Scientist: The target is a cysteine-rich CPCC domain-containing protein from Bacillota, possibly just one domain of it: MKYTCPCCGYRTLGEEPPRTYDICEICFWEDDGIQFSDPDCIGGANIPSLRQAQKNFIVFGACEERCIEFVRKPNEKDEKDPNWKRIDFQVLK

The starting binder is this nanobody: QLQLVESGGGLVQAGGSMRLSCAASRNIIKMVVGWHRQAPGKQRELVAKIEYTVTDYADSVKGRFTISRDNTKNTVYLQMNSLKVEDTAVYYCAAWRPYSRYDYWGQGTQVTVSS

Structure prediction before any mutation:
């Protein structure tokens, strides 16, 4: 029973966001309640905002560069939430 | 909501070694963790800190003290070698976020170095 990480969309969290302080093992996003509610808030539990962290994950596989050595790639046992959408996804089209 | 518990303090002879542990109630890998100490009649001072893999030390302990962490155990260590009587103090573990003013503190552990 895992919950969706707001940064990468994979169901990796043991408790339902927000404000759990759980850390996603795939992208290393930490569930900060303020950054969950305001996706442009920087300097919480995560240095980048949620919006920026989602872009970072696409580019280099982690919420921020200094977390790259701690993350893991998704594998066949990981479930991506089909209802999760990146904040900037609907900008095109 | 974060609890920090120090352990490993006690009595040690000058020239000896001791390792302190700071166990956290949840993951602290994304926090700065530091060891502070307060000797009788003195102000509390930072002696070592770690942020991810980057460490920093007070001049008075460089080359003698080493801070390290075990991310799988939510634990930070202070290895103290070549101990001196002036290292006698209560040692406190603290954790904080970059860009945050809120600190979490343990209750402290006594280190006594006898001559």
């Amino acid at each position: 029973m895992k919950y969706t990480c707001p940064c990468c969309g994979y169901r990796t969290l043991g408790e339902e966001p927000p404000r759990t302080y759980d850390i996603c093992e795939i992208c290393f996003w930490e569930d900060d309640g303020i950054q969950f509610s305001d996706p442009d808030c920087i300097g919480g539990a995560n240095i980048p905002s949620l919006r920026q962290a989602q872009k970072n994950f696409i580019v280099f596989g982690a919420c921020e560069e200094r977390c790259i050595e701690f993350v893991r790639k998704p594998n066949e046992k990981d479930e991506k939430d089909p209802n999760w959408k990146r904040i900037d996804f609907q900008v095109l089209k | 909501q974060l609890q920090l518990v120090e352990s490993g303090g006690g009595l040690v002879q000058a020239g000896g070694s001791m390792r302190l542990s700071c166990a956290a109630s949840r993951n602290i890998i994304k926090m700065v963790v530091g060891w502070h100490r307060q000797a009788p009649g003195k102000q509390r001072e930072l002696v070592a800190k770690i942020e991810y893999t980057v460490t920093d030390y007070a001049d008075s302990v460089k080359g003698r003290f080493t801070i390290s962490r075990d991310n799988t155990k939510n634990t930070v260590y202070l290895q103290m070698n070549s101990l001196k009587v002036e290292d006698t103090a209560v040692y406190y573990c603290a954790a904080w976020r970059p860009y945050s003013r809120y600190d979490y503190w343990g209750q402290g552990t006594q280190v006594t170095v006898s001559s």

Where does it sit?

Colleague: On a target site that combines hydrophobic Tyr21, Ile23, Phe28 and Phe70, charged Glu30, Glu64 and Arg66, and a loop from Gly43 to Ile47. Numbering is sequential along each chain, not an antibody scheme. All structures and binding outcomes here are computed, not measured.

Scientist: The binder's Arg26 lies against target Tyr21 and pairs with Glu30, while its Tyr52 covers target Arg66, Cys67 and Phe70. Does glycine in place of Arg26, with aspartate in place of Tyr52, help or hurt?

Colleague: It is predicted to hurt badly, and no reliable pose emerges. Losing both large side chains probably removes too much packing, along with the salt bridge.

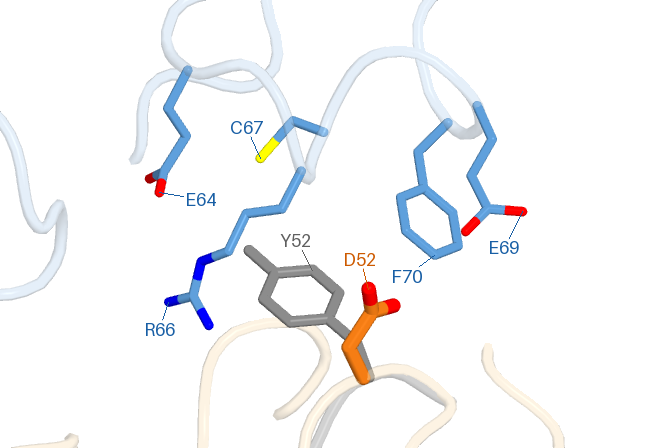
Aspartate (orange) in place of Tyr52 (gray), overlaid on the parent's pose, with target residues including Arg66, Cys67 and Phe70 in blue. Dashes in these pictures mark polar contacts in a single prediction; some don't hold up in repeat predictions, and the text doesn't count them.

Scientist: In CDR3, Arg97 forms a salt bridge with target Glu30 and touches Ala45. How would you characterise tyrosine in place of Arg97?

Colleague: Improved predicted binding. Tyrosine hydrogen-bonds to target Glu30 and rests against Glu30, Gly44 and Ala45, while binder Asn27 gains a hydrogen bond to the target's Tyr21 backbone. The ring seems to add packing while keeping a polar link. This variant becomes the parent sequence, on which further swaps are made.

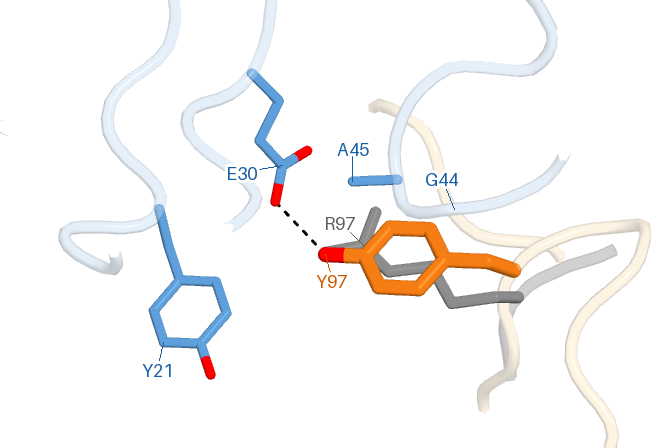
Tyrosine in place of Arg97, near target Glu30, Gly44 and Ala45.

Scientist: Binder Ile29 contacts target Ile23 and Phe28, and binder Pro98 grazes target Ile47 and Arg66. Does leucine in place of Ile29, with aspartate in place of Pro98, make a better binder?

Colleague: No, it is predicted worse. Leucine keeps the same partners and aspartate only brushes Arg66, so the contacts explain little. Proline may help hold CDR3 in shape.

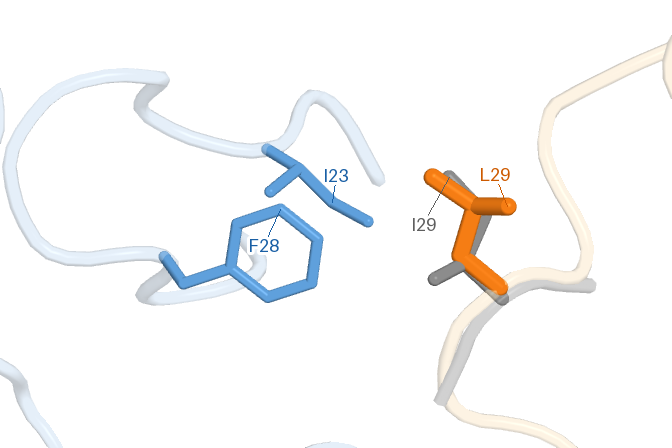
Leucine in place of Ile29, beside target Ile23 and Phe28.

Scientist: Binder Arg26 meets target Tyr21 and Glu30, and its neighbour Asn27 touches target Ile23 and bonds to the Tyr21 backbone. Is tyrosine in place of Arg26, with valine in place of Asn27, deleterious?

Colleague: Yes, severely so in the prediction. The new residues still lie against Tyr21 and Ile23 respectively, but the salt bridge and hydrogen bond are gone. Packing alone apparently cannot substitute here.

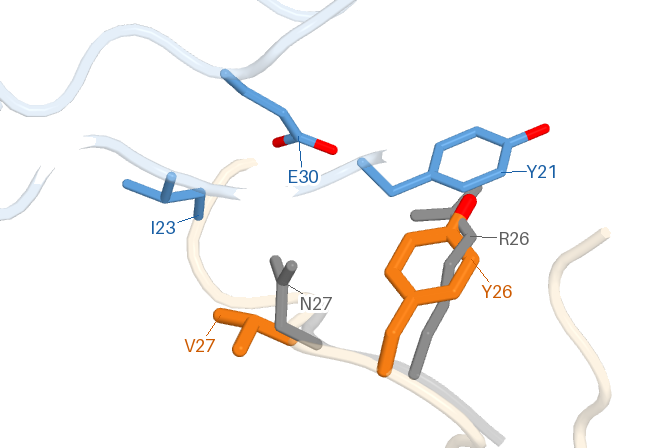
Tyrosine in place of Arg26 and valine in place of Asn27, near target Tyr21, Ile23 and Glu30.

Scientist: Binder Tyr52 leans on target Arg66 and Phe70, and binder Ser100 skims target Gly43. Will arginine in place of each let the binder engage more strongly?

Colleague: No, it is expected to engage about as strongly, so the parent sequence stays. Arg52 keeps that packing and pairs with target Glu69. Arg100 pairs with target Asp32, bonds to the Gly43 backbone and touches Gly44. The cost of desolvating and ordering these flexible side chains may cancel the gains.

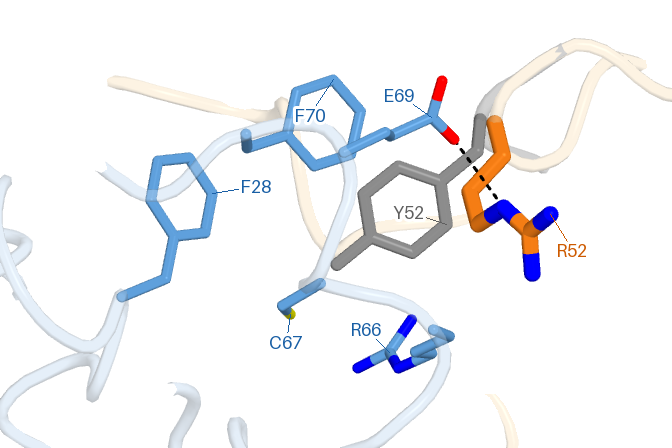
Arginine in place of Tyr52, near target Arg66, Glu69 and Phe70.

Scientist: The binder's Lys30, in CDR1, lies along target Ile23 and Phe28, hydrogen-bonds to Asn46 and the Phe28 backbone, and forms a salt bridge with Glu64. Its own backbone bonds to target Arg66, despite their like charges. Does histidine in place of Lys30 help or hurt?

Colleague: It hurts predicted binding. Histidine retains the Ile23 and Phe28 contacts and touches target Glu30, but loses Asn46, Glu64 and Arg66. It probably lacks the necessary reach and charge.

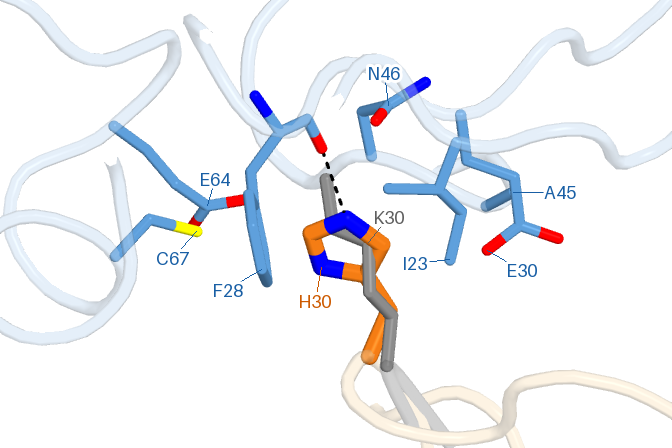
Histidine in place of Lys30, near target Ile23, Phe28, Asn46 and Glu64.

Scientist: Binder Tyr97 bonds to target Glu30 and covers Gly44 and Ala45. What is the outcome of phenylalanine in place of Tyr97, together with histidine in place of Lys30?

Colleague: Greatly impaired predicted binding, with no dependable placement on the target. Histidine alone costs less, which suggests that the tyrosine hydroxyl matters, at least once the lysine is gone.

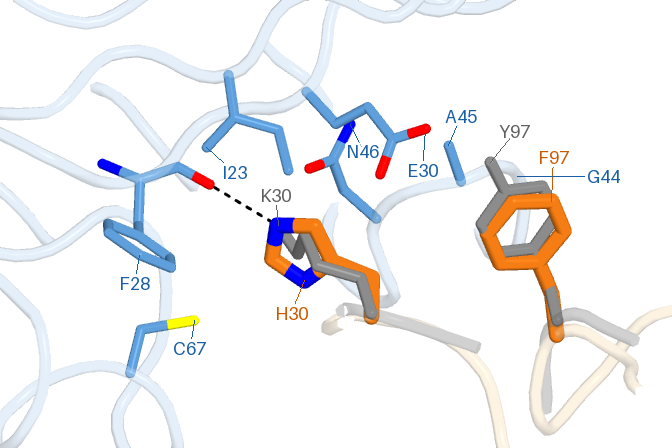
Histidine in place of Lys30 and phenylalanine in place of Tyr97, near target Phe28, Glu30 and Ala45.

Scientist: Does glutamine in place of Lys30, the binder's link to target Phe28, Asn46 and Glu64, give a better binder?

Colleague: No, it is predicted worse. Glutamine hydrogen-bonds to target Glu30 and Asn46 but gives up the salt bridge and hydrophobic packing. Neutral hydrogen bonds seem an incomplete replacement.

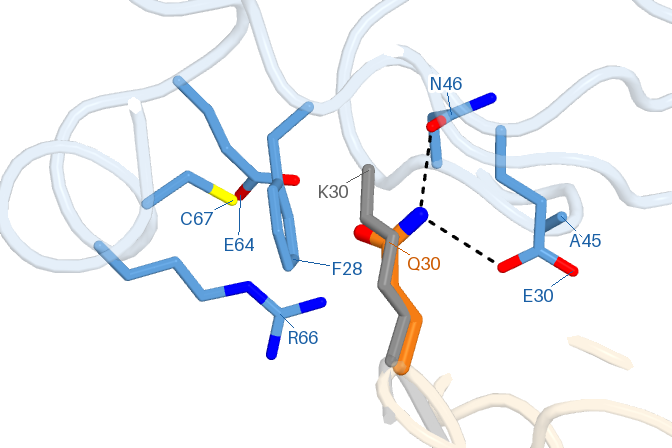
Glutamine in place of Lys30, near target Glu30, Asn46 and Glu64.

Scientist: Binder Arg26 and Glu51 form salt bridges with target Glu30 and Arg66 respectively. Is phenylalanine in place of Arg26, with glutamine in place of Glu51, deleterious?

Colleague: Yes, predicted binding falls sharply, and the pose is uncertain. Removing complementary charges is a plausible cause, though the two swaps cannot be separated.

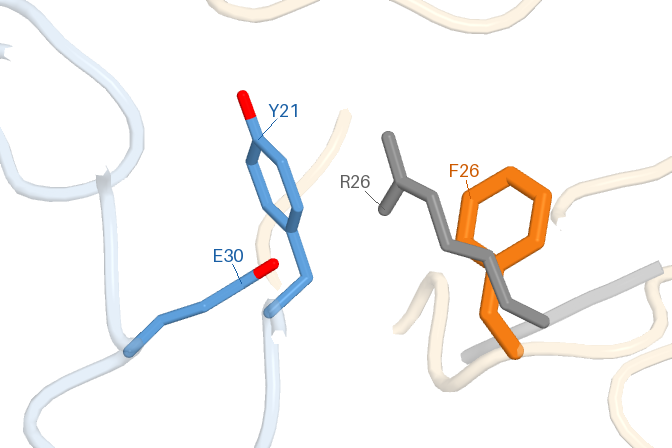
Phenylalanine in place of Arg26, beside target Tyr21 and Glu30.

Scientist: Will glutamate in place of Tyr97, which sits against target Glu30, Gly44 and Ala45, let the binder engage more strongly?

Colleague: No, far less strongly by prediction, without a trustworthy pose. The swap removes the ring and would put a negative charge beside target Glu30, which likely repels it.

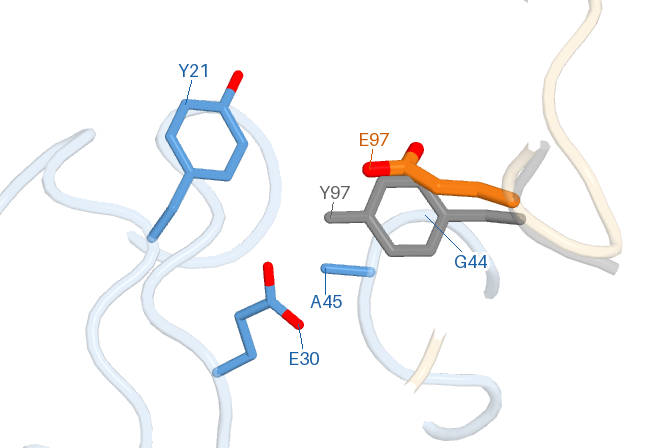
Glutamate in place of Tyr97, near target Glu30, Gly44 and Ala45.

Scientist: Binder Lys30 reaches target Phe28, Asn46 and Glu64, and binder Tyr52 meets target Arg66 and Phe70. Does tryptophan in place of Lys30, with glutamine in place of Tyr52, help or hurt?

Colleague: It hurts computed binding greatly, and no convincing complex forms. Tryptophan is uncharged and may be too bulky for the lysine's space, while glutamine offers no aromatic surface.

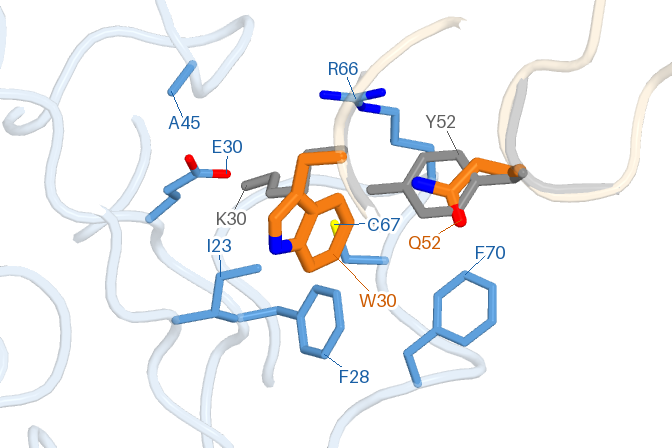
Tryptophan in place of Lys30 and glutamine in place of Tyr52, overlaid on the parent's pose near target Phe28, Arg66 and Phe70.

Scientist: In CDR2, Glu51 pairs with target Arg66, and Tyr52 touches that arginine and target Phe70. How would you characterise tyrosine in place of Glu51, with phenylalanine in place of Tyr52?

Colleague: Improved modelled binding, and both swaps enter the parent sequence. Tyr51 trades the salt bridge for packing against target Ile47 and Arg66. Phe52 nestles among target Phe28, Arg66, Cys67 and Phe70. That largely nonpolar patch may prefer a ring without a hydroxyl, but neither swap can be credited alone.

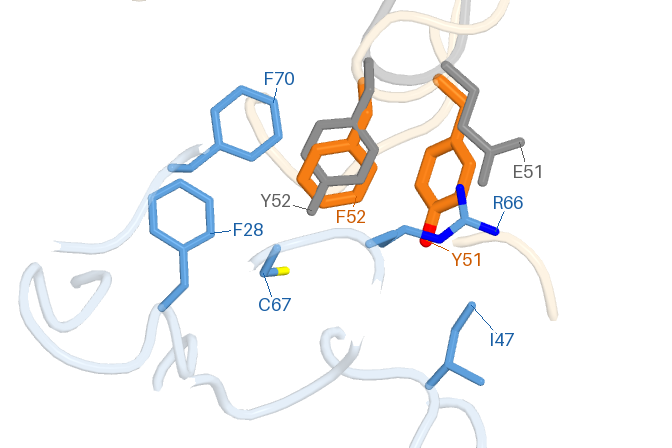
Tyrosine in place of Glu51 and phenylalanine in place of Tyr52, near target Phe28, Ile47, Arg66 and Phe70.

Scientist: Binder Lys30 still pairs with target Glu64, and binder Tyr99 rests on target Gly43 and Ile47. Is a variant with aspartate in place of Lys30 and leucine in place of Tyr99 the better binder?

Colleague: No, it is predicted far worse, with no settled pose. A short acid probably suits the space near target Glu30 and Glu64 poorly. Leucine's share is unknown.

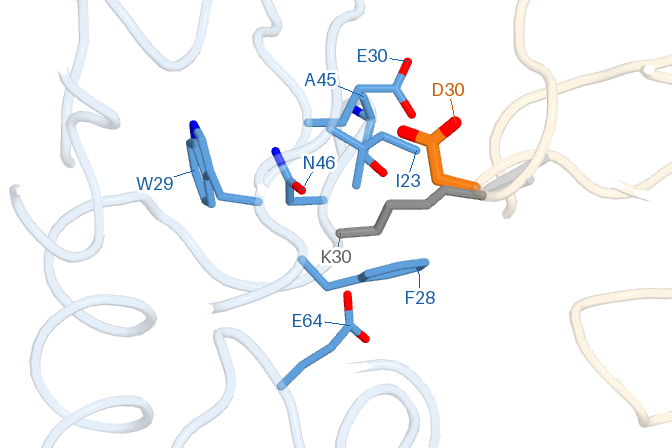
Aspartate in place of Lys30, overlaid on the parent's pose near target Phe28, Glu30, Asn46 and Glu64.

Scientist: Binder Tyr51 now touches target Ile47 and Arg66, while Asp103 in CDR3 has no consistent target contact. Is glutamate in place of Tyr51, with histidine in place of Asp103, deleterious?

Colleague: No, it is predicted to be advantageous, and this becomes the parent sequence. Glu51 restores the salt bridge to target Arg66, the binder's Lys30 backbone bonds to that arginine again, and binder Pro98 settles against target Ile47. His103 makes no lasting contact, so any contribution from it is presumably indirect and cannot be separated from glutamate's.

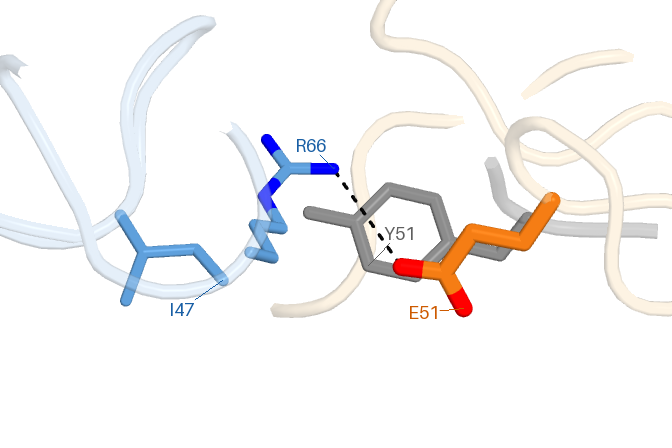
Glutamate in place of Tyr51, beside target Ile47 and Arg66.

Scientist: Binder Asn27 bonds to the target's Tyr21 backbone, and binder Tyr99 contacts target Ile47. Will serine in place of Asn27, with methionine in place of Tyr99, strengthen engagement?

Colleague: No, predicted strength is about the same, and neither swap is kept. Serine loses the hydrogen bond and just grazes target Ile23, while methionine spreads over target Ile42, Gly43 and Ile47. Binder Ile29 and Phe52 lose some packing, so gains and losses may balance.

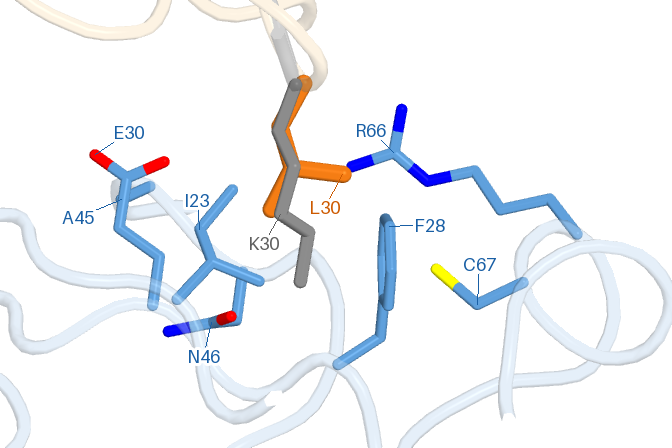
Leucine in place of Lys30, near target Ile23, Phe28, Glu30 and Asn46.

Scientist: What about leucine in place of Lys30, the residue that bonds to target Phe28, Asn46 and Glu64? Does it help or hurt?

Colleague: It hurts predicted binding badly. Leucine touches only target Glu30, and binder Phe52 loses target Phe28. A branched hydrocarbon apparently cannot stand in for the lysine's polar network.

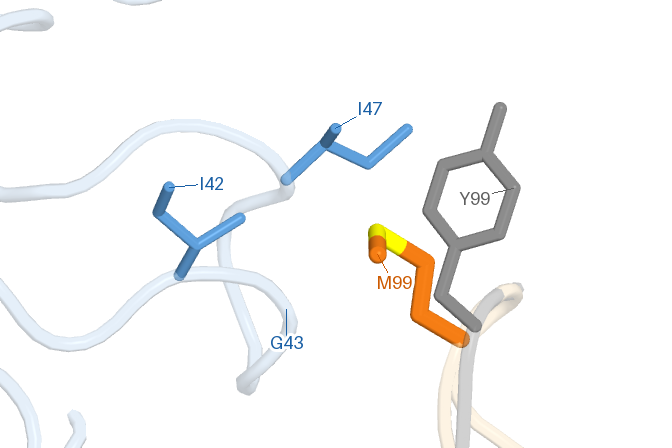
Methionine in place of Tyr99, near target Ile42, Gly43 and Ile47.

Scientist: Binder Glu51 pairs with target Arg66, and binder Tyr97 meets target Glu30, Gly44 and Ala45. What is the outcome of aspartate in place of Glu51, with arginine in place of Tyr97?

Colleague: Impaired predicted binding. Aspartate still pairs with Arg66 and arginine pairs with Glu30, but the packing against Glu30 and Gly44 goes, as does the bond from the binder's Lys30 backbone to Arg66. This fits the earlier preference for tyrosine, though the shorter acid may also contribute.

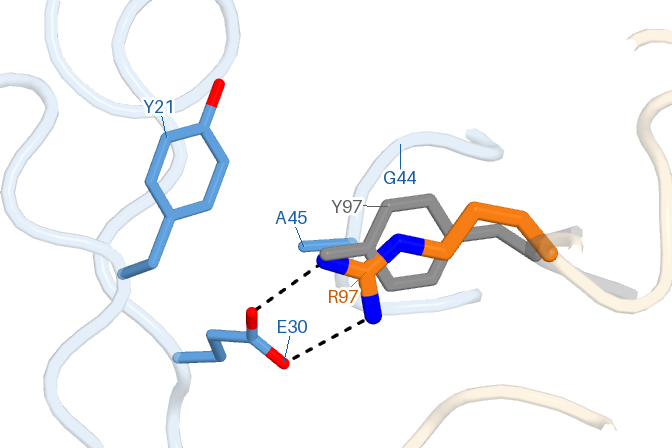
Arginine in place of Tyr97, near target Glu30, Gly44 and Ala45.

Scientist: Which variant ranks highest overall?

Colleague: The one with phenylalanine in place of Tyr52, tyrosine in place of Arg97 and histidine in place of Asp103. It is predicted to bind far better than the start, with a confidently modelled interface: QLQLVESGGGLVQAGGSMRLSCAASRNIIKMVVGWHRQAPGKQRELVAKIEFTVTDYADSVKGRFTISRDNTKNTVYLQMNSLKVEDTAVYYCAAWYPYSRYHYWGQGTQVTVSS

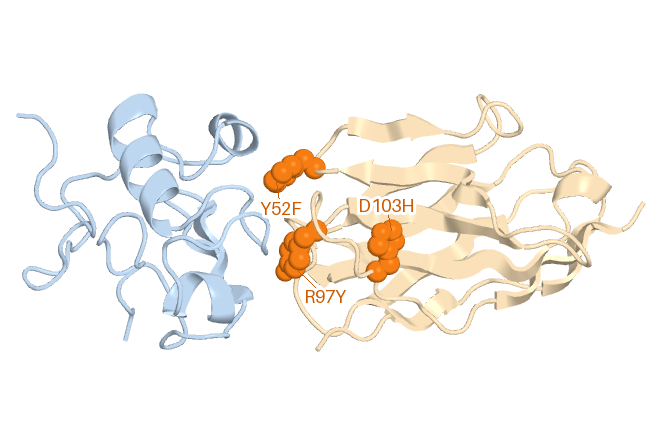
The final complex, with the target pale blue, the binder pale orange, and the changed side chains Phe52, Tyr97 and His103 as orange spheres.

Scientist: So what does this target want from a binder?

Colleague: The predictions favor lysine at binder position 30, long enough to lie along target Ile23 and Phe28 and bring its charge to Asn46 and Glu64. They favor tyrosine at 97, for a ring against the target's loop and a hydrogen bond to Glu30. On the less direct evidence of paired swaps, they favor Arg26 and Glu51 opposite target Glu30 and Arg66, and Phe52 on the target patch around Phe28 and Phe70. Binder Ile29, Pro98 and Tyr99 supply surrounding packing.

They argue against replacing Lys30, putting an acid at 97, or trading CDR1's polar contacts for purely hydrophobic ones. Extra salt bridges do not by themselves promise stronger predicted binding.